# Mutations in an antibody Fv designed against an Aha1-like domain

The target is the Activator of Hsp90 ATPase homologue 1/2-like C-terminal domain-containing protein from Actinomycetota, possibly a single domain of it.

Target sequence: MTRSVELDAAPAAVWDALTEDALLGEWLADEVELEAEPGGEIVCRYADGEERRGEVELVEEAERLAWSWWRGDDAGPSRVELVLDPVAEGTRLTVIETQSPVLETGALRATGPLLIAGAHGTDWGPPLARLRAAVRLVLA

Starting Fv, with heavy (HC) and light (LC) chains each numbered sequentially: VH: EVKLLESGGGLVKPGGSLKLSCTASGIPLKKHGMSWVRQIPEKRLEWVASIRYSSEIDYPDSVAGRFTISRDNVRNILYLQMSSLRSEDTALYYCARGGAFTYWGQGTLVTVSS VL: DIVMTQAAFSNPVTLGTSASISCRSTKSINVNNFNAYFYWYLQKPGQSPQLLIYQITRRYSGVPNRFSSSGSGTDFTLRISRVEAEDVGVYYCAQRFDFPWTFGGGTKLEIK

The predicted pose of the binder on its target:
């Protein structure tokens, strides 16, 4: 799955919203603990009691953040990559989520990283809408 | 800059106890996973204990029940309480930051000998 | 336990030439998921270990690009192009794929 949003803030300000627990809690999940370094922990807790746990894979300040996570079921992990590109009046944030390639078929061959269909995929529409709103409120 | 400084090592008899400290500066310990890793002199490295950012704790079976990792987030100190020490616990003990062990202290030497 | 095996010594190298250090695991580490729980560390004489490579191939911040790493499954290789005197030390591989997390025995890089 790949989805982009344009944000009305510079990459450094967007980076704070991607790496500070309090700001992450405004858009990604109800509570977030993120250790933004290689091998660091990510824990996302939701109001319905759902929890996702994972590990940070890549931290490139104001450019890229990647982690893998799962709900502790047999579906295996997915990888989330956030890419920041500066644009004339802000930042383009691209979210790429791909499922674990246990026995890979068309998903890996089709268009690069894709979310493999299943009950465990993330719908990134609502969280990205919340992020855009939060960025405007913080910077307004 | 990040600095990790271990202390509390020394000579101890088998069956004895010792508490190691790792003082951190340049980072708040509560924001990071932390580990203890030991090195038998001139030989291999062995993971000994970890406490995650979420405060979940893990040990290998070789030390489980004898060692306890903890931290004081106000003083910014990581601890390793060791009990029922054996000669095979003789090693240089490092504290290390993060799941990838991105920063290491200097180490503190523990010698378990009669 | 996953055993990480390294030769105790590399072939001695002349400054400016290439060196390779191998690591083998008793269990496949990264074949079927996004796991990148394989690492290389360098311990220079009299120093603590320092991270060189994480996620099998990624250089940690400040590590020169003459260090490269590759591998999959059970076989991993660290390659150093244009070896310099400061590269002398013991190189350890490590895995965090399965408990307990384990290190290789270390490979000493020697200069002729």
């Amino acid at each position: 799955m790949t989805r982009s949003v344009e944000l009305d803030a510079a990459p450094a300000a967007v980076w704070d919203a991607l790496t500070e627990d309090a700001l992450l809690g405004e858009w990604l999940a109800d509570e977030v603990e993120l250790e933004a370094e290689p091998g660091g922990e990510i824990v996302c807790r939701y109001a319905d009691g759902e929890e996702r746990r994972g590990e940070v894979e890549l931290v490139e300040e104001a450019e890229r953040l990647a982690w893998s996570w799962w709900r502790g079921d047999d579906a295996g992990p997915s990888r989330v990559e956030l890419v920041l590109d500066p644009v004339a009046e802000g930042t383009r944030l691209t979210v790429i989520e791909t499922q674990s390639p246990v026995l890979e078929t068309g998903a890996l061959r089709a268009t690069g990283p894709l979310l493999i269909a299943g009950a465990h995929g993330t719908d990134w529409g609502p969280p990205l809408a919340r992020l855009r709103a939060a960025v405007r409120l913080v910077l307004a | 800059e990040v600095k990790l400084l271990e202390s509390g090592g020394g000579l101890v008899k088998p069956g004895g106890s010792l508490k190691l400290s790792c003082t951190a500066s340049g980072i708040p310990l509560k924001k990071h996973g932390m580990s203890w890793v030991r090195q038998i002199p001139e030989k291999r490295l062995e993971w000994v204990a970890s406490i995650r950012y979420s405060s979940e704790i893990d040990y290998p079976d070789s030390v489980a029940g004898r060692f306890t990792i903890s931290r004081d987030n106000v003083r910014n100190i990581l601890y390793l309480q060791m009990s029922s020490l054996r000669s095979e616990d003789t090693a240089l003990y490092y504290c290390a930051r993060g799941g990838a062990f991105t920063y290491w202290g200097q180490g503190t030497l523990v010698t378990v000998s009669s | 336990d996953i055993v990480m095996t390294q030769a105790a010594f590399s072939n001695p190298v002349t400054l400016g030439t290439s060196a390779s250090i191998s690591c083998r695991s008793t269990k496949s580490i990264n074949v079927n998921n996004f796991n990148a729980y394989f690492y290389w560390y360098l311990q220079k004489p009299g120093q603590s270990p320092q991270l060189l490579i994480y996620q099998i191939t990624r250089r940690y911040s400040g590590v020169p690009n003459r260090f490269s790493s590759s591998g999959s499954g059970t076989d991993f290789t660290l390659r150093i192009s244009r070896v310099e005197a400061e590269d002398v030390g013991v190189y350890y591989c490590a895995q965090r794929f399965d408990f307990p997390w384990t290190f290789g025995g270390g490979t000493k890089l020697e200069i002729k």

All structures and outcomes are computational predictions, with no laboratory measurement behind them.

## HC G33K and LC F34G/R96H

In the starting design, the first incumbent, HC G33 hydrogen-bonds to target E35 through its backbone. LC F34 lies against target P77–R79 and T98–P101, and LC R96 forms a salt bridge with target E55.

The combination is predicted to be neutral, and the incumbent stays. HC K33 keeps the backbone bond, but the LC packing and salt bridge disappear. The Fv shifts, and new hydrogen bonds from HC H32 to target E35 and LC Y37 to target E57 may compensate.

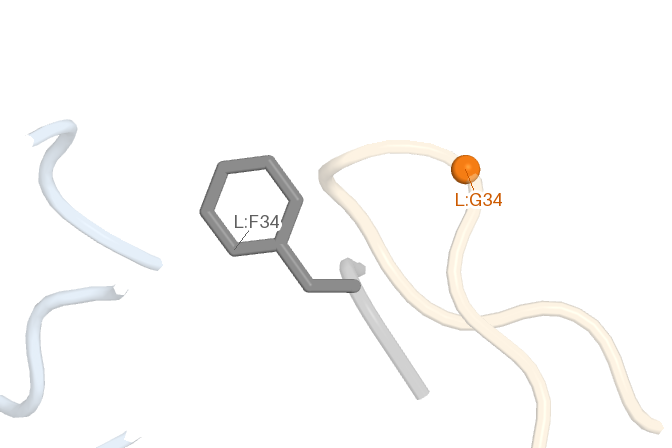
LC F34G, with the old binder overlaid on the new pose, shows the old side chain in gray and the new in orange; target residues, blue in close-ups, are too distant to draw. Throughout, dashed lines are the polar contacts of just the one model drawn; the discussion ignores those that don't recur across predictions.

## LC F34L

This candidate replaces the same broadly packed CDR-L1 ring with leucine.

It ranks level with the incumbent and is not kept. LC L34 packs only against target R79, a loss perhaps offset by gains elsewhere, including a salt bridge from LC R58 to target E60.

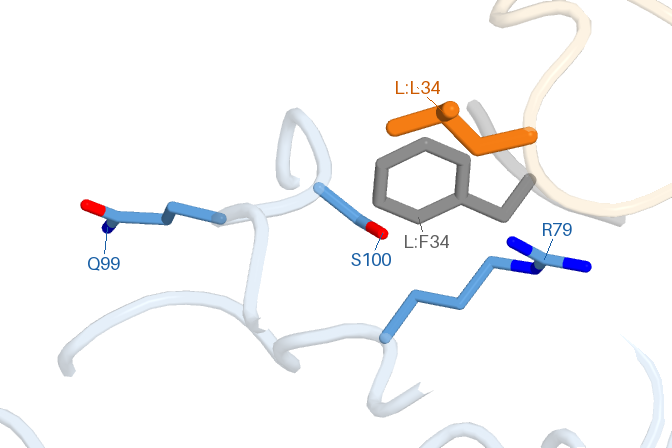
LC F34L beside target R79, Q99 and S100, with the old binder overlaid on the new pose.

## HC A100T

HC A100, in CDR-H3, rests against target P38.

Threonine is predicted to be tolerated, leaving the incumbent in place. It preserves the packing and hydrogen-bonds to the backbone of target P38, perhaps only repaying the cost of removing water from its hydroxyl.

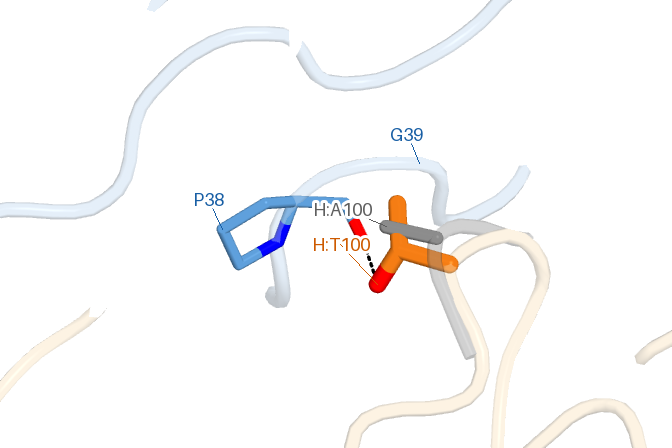
HC A100T beside target P38 and G39.

## LC N32T/N33G/R96N

LC N32 makes a backbone hydrogen bond to target S100, LC N33 grazes target S100 and P101, and LC R96 pairs with target E55.

The candidate scores far below the incumbent and is dropped, with no reliable binding mode predicted. Disturbing CDR-L1 while removing a charge pair may be too much, although the earlier candidate with LC R96H lost that salt bridge without penalty.

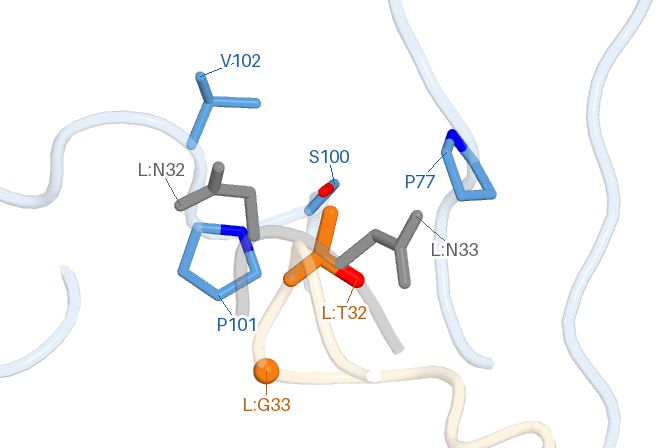
LC N32T/N33G, overlaid on the earlier pose, near target P77 and S100–V102.

## HC Y53A and LC Y37R

HC Y53, in CDR-H2, hydrogen-bonds to target D21, covers target E33–E35 and makes a backbone bond to target E41. LC Y37, in CDR-L1, leans on target E55.

The pair ranks higher and becomes the incumbent. HC A53 retains only the backbone bond, while LC R37 forms a salt bridge with target E55. The Fv repositions, bringing LC Y54 against target L58 and LC R58 to target E60. The added charge pair or the new fit could explain the gain; neither mutation is tested alone.

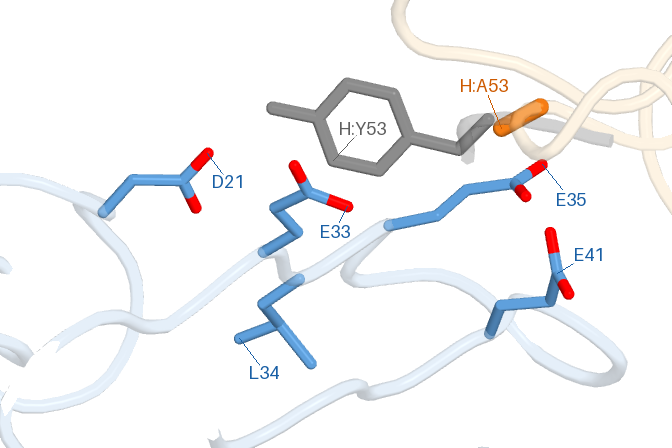
HC Y53A among target D21, E33, L34, E35 and E41.

## LC R58Y

LC R58, in CDR-L2, packs against target L58 and pairs with target E60, but also sits near the positive charges of target R64 and R79.

Tyrosine is predicted to be beneficial and is carried forward. It keeps the contact with target L58. LC Y54 gains a hydrogen bond to the backbone of target V59, while LC Q55 loses one to target E57. Relief of charge repulsion plausibly outweighs the lost salt bridge.

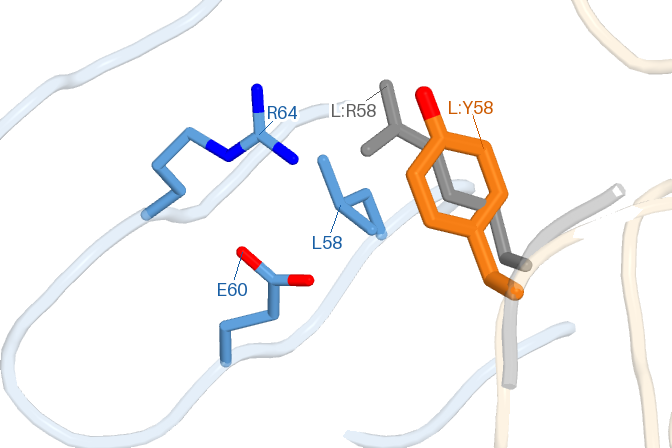
LC R58Y near target L58, E60 and R64.

## LC Y54F/W101F

The framework residue LC Y54 packs against target P38 and L58 and bonds to the backbone of target V59. LC W101, in CDR-L3, only brushes target G106.

This candidate is predicted to be severely damaging and is discarded. Its placement on the target is uncertain. Phenylalanine lacks the hydroxyl available for the bond to target V59, though losing the tryptophan could also unsettle the Fv itself.

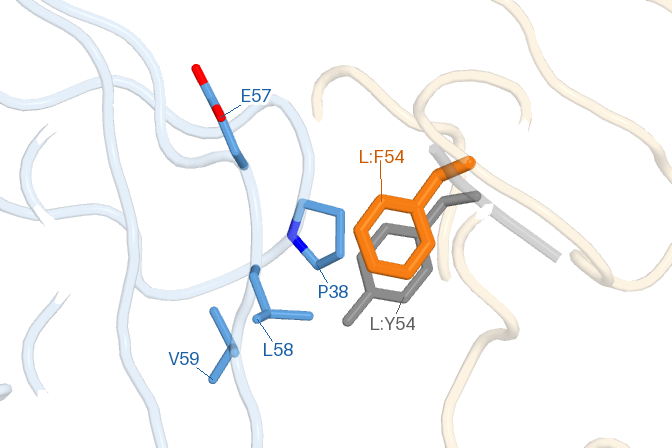
LC Y54F near target P38 and E57–V59.

## HC R52H/G99S and LC R96K

HC R52 lies against target E41, HC G99 lightly contacts target P38 and G39, and LC R96 bridges to target E55.

Together the mutations rank far lower, and the incumbent stands. No dependable pose emerges. The shorter histidine and lysine may not reach their acidic partners, or serine may alter CDR-H3, but these effects cannot be separated.

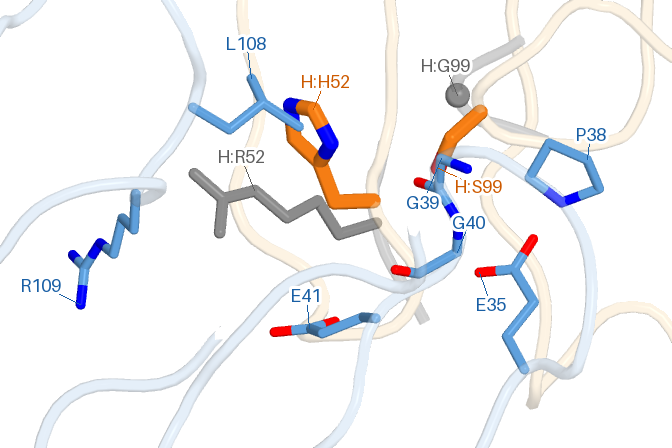
HC R52H/G99S, overlaid on the earlier pose, near target E35, P38–E41, L108 and R109.

## LC Y54F/F97G/D98P

LC Y54, bonded to target V59, is mutated here with LC F97 and D98, which make only glancing contacts within target E104–G106.

The predicted effect is strongly deleterious, and the candidate is set aside without a trustworthy pose. A second failure involving LC Y54F points toward the hydroxyl, although glycine and proline could themselves reshape CDR-L3.

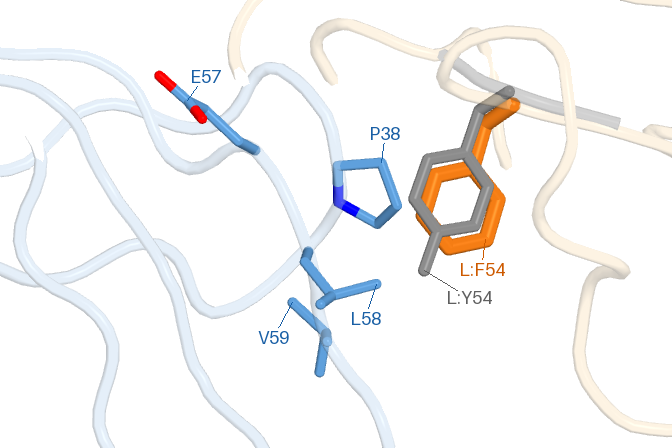
LC Y54F, overlaid on the earlier pose, beside target P38 and E57–V59.

## HC G33S/A53R/G99P

HC G33 holds target E35 through its backbone. HC A53 now scarcely reaches target E35 and E41, and HC G99 skims target P38 and G39.

This candidate scores above the incumbent and replaces it. In a shifted pose, HC S33 adds a side-chain hydrogen bond to target E35, and HC P99 packs against target E35, G39 and G40. HC R53 pairs with target D21 and bonds to the backbone of target L34, taking over both roles from HC K31. Hydrogen-bond donors suit this acidic patch and proline may stiffen CDR-H3, but the credit belongs to the set.

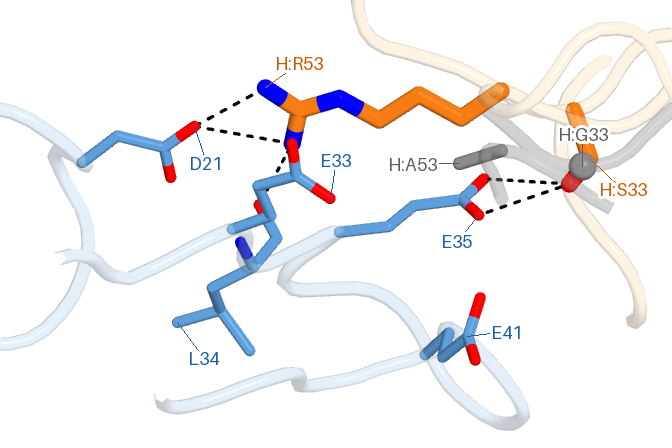
HC G33S/A53R near target D21, E33–E35 and E41.

## HC S55G and LC V31D/R37Y

HC S55 and LC V31 have no persistent target contact, whereas LC R37 forms a salt bridge with target E55.

The predicted effect is neutral, so nothing is carried forward. The restored LC Y37 both packs against and hydrogen-bonds to target E55, apparently an adequate substitute for the charge pair. The other two positions remain out of contact.

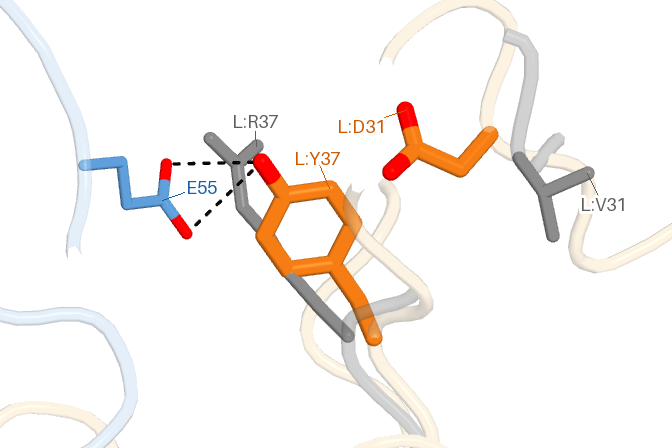
LC V31D/R37Y with target E55.

## HC H32Q/S33H and LC Y54W

HC H32 and S33, in CDR-H1, hydrogen-bond to target E37 and E35, respectively. LC Y54 contacts target P38, L58 and V59.

The candidate falls far below the incumbent and is rejected, with no well-defined complex predicted. Tryptophan cannot reproduce the tyrosine hydroxyl and may crowd the site, while the HC mutations put the bonds to both glutamates at risk.

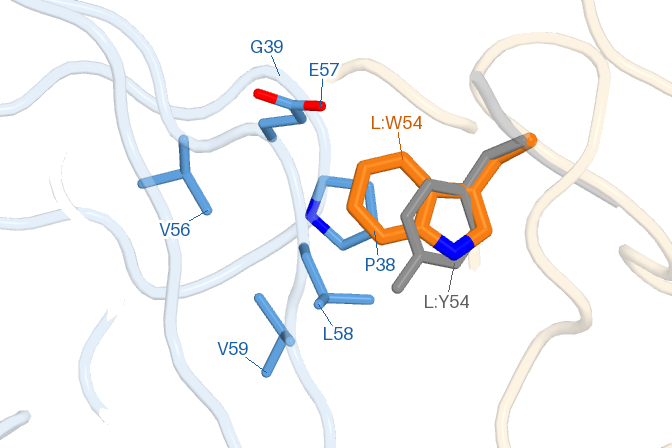
LC Y54W, overlaid on the earlier pose, near target P38, G39 and V56–V59.

## LC I29V/V31D/R37Y

LC I29 and V31 make no lasting contact with the target, and LC R37 still pairs with target E55.

The combination is predicted to be advantageous and becomes the incumbent. LC Y37 again packs against and bonds to target E55, and the other two positions stay clear. The contacts do not explain why this outranks the candidate with HC S55G in place of LC I29V; an indirect effect on loop shape is possible.

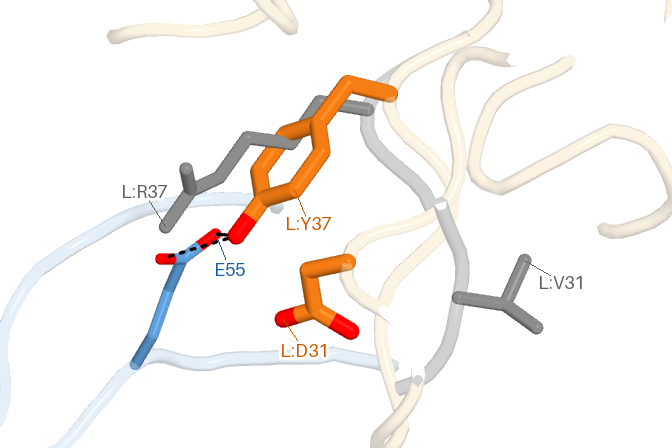
LC V31D/R37Y beside target E55.

## HC S33G/P99G

HC S33 bonds to target E35 through both backbone and side chain, and HC P99 sits against target G39 and G40.

With both glycines restored, the candidate ranks far lower and is not retained. HC G33 keeps only the backbone bond, HC G99 hardly meets the target, and the pose moves, separating LC Y37 from target E55. Since HC R53 remains, the serine, the proline or both appear important in this background.

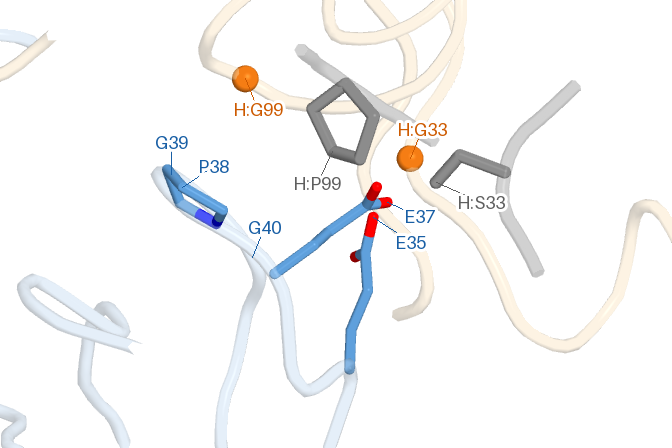
HC S33G/P99G near target E35 and E37–G40.

## LC F34I

LC F34 now packs against target S68, P77–R79, S100 and P101.

Isoleucine is predicted to be deleterious, and the incumbent holds. It makes only marginal contacts, and neighboring LC N33 loses its hold on target P77 and S100. The flat ring seems to suit this pose better, although glycine and leucine were tolerated in the starting background, where other contacts may have compensated.

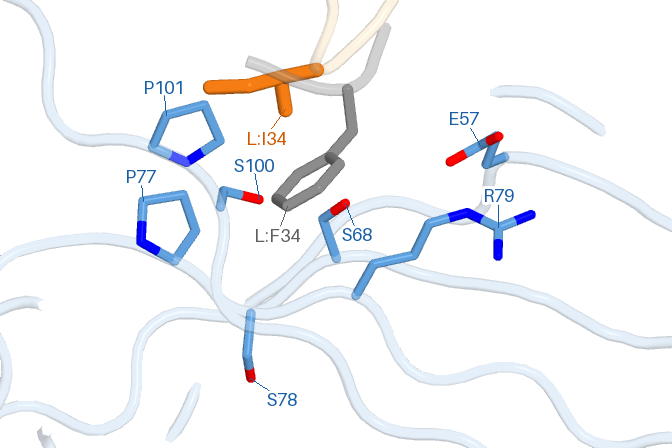
LC F34I among target E57, S68, P77–R79, S100 and P101.

## Final design and interface preferences

The best design carries HC G33S/Y53R/G99P and LC I29V/V31D/R58Y. It ranks far above the start, with a confidently predicted interface.

Final sequence: VH: EVKLLESGGGLVKPGGSLKLSCTASGIPLKKHSMSWVRQIPEKRLEWVASIRRSSEIDYPDSVAGRFTISRDNVRNILYLQMSSLRSEDTALYYCARGPAFTYWGQGTLVTVSS VL: DIVMTQAAFSNPVTLGTSASISCRSTKSVNDNNFNAYFYWYLQKPGQSPQLLIYQITYRYSGVPNRFSSSGSGTDFTLRISRVEAEDVGVYYCAQRFDFPWTFGGGTKLEIK

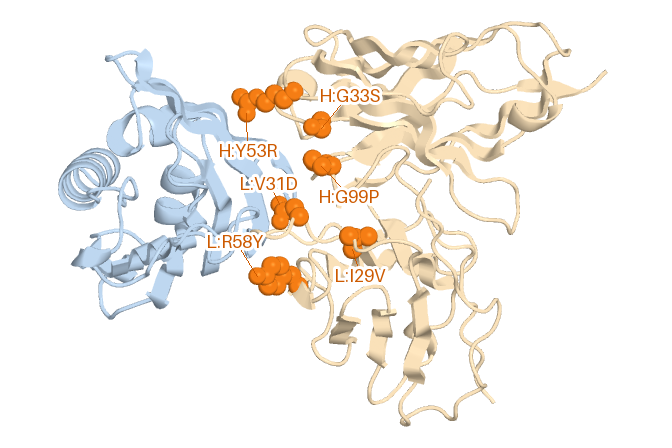
The final complex, with the target pale blue, the binder pale orange and side chains that differ from the start as orange spheres.

The predictions favor hydrogen-bond donors and positive charges facing the target's acidic residues: HC R53 at target D21, HC S33 at target E35, and HC H32, R97 and T102 at target E37. Target E55 takes LC R96 together with tyrosine or arginine at LC 37. Compact HC P99 and A100 fit against target P38–G40.

Aromatic side chains are favored on the LC side: LC F34 between target P77 and P101, LC Y58 over target E57 and L58, and LC Y54 bonding to the backbone of target V59. Every candidate replacing LC Y54 ranks far lower, though always with other mutations present. The predictions also argue against arginine at LC 58, near target R64 and R79, against isoleucine at LC 34, and against returning both HC 33 and 99 to glycine.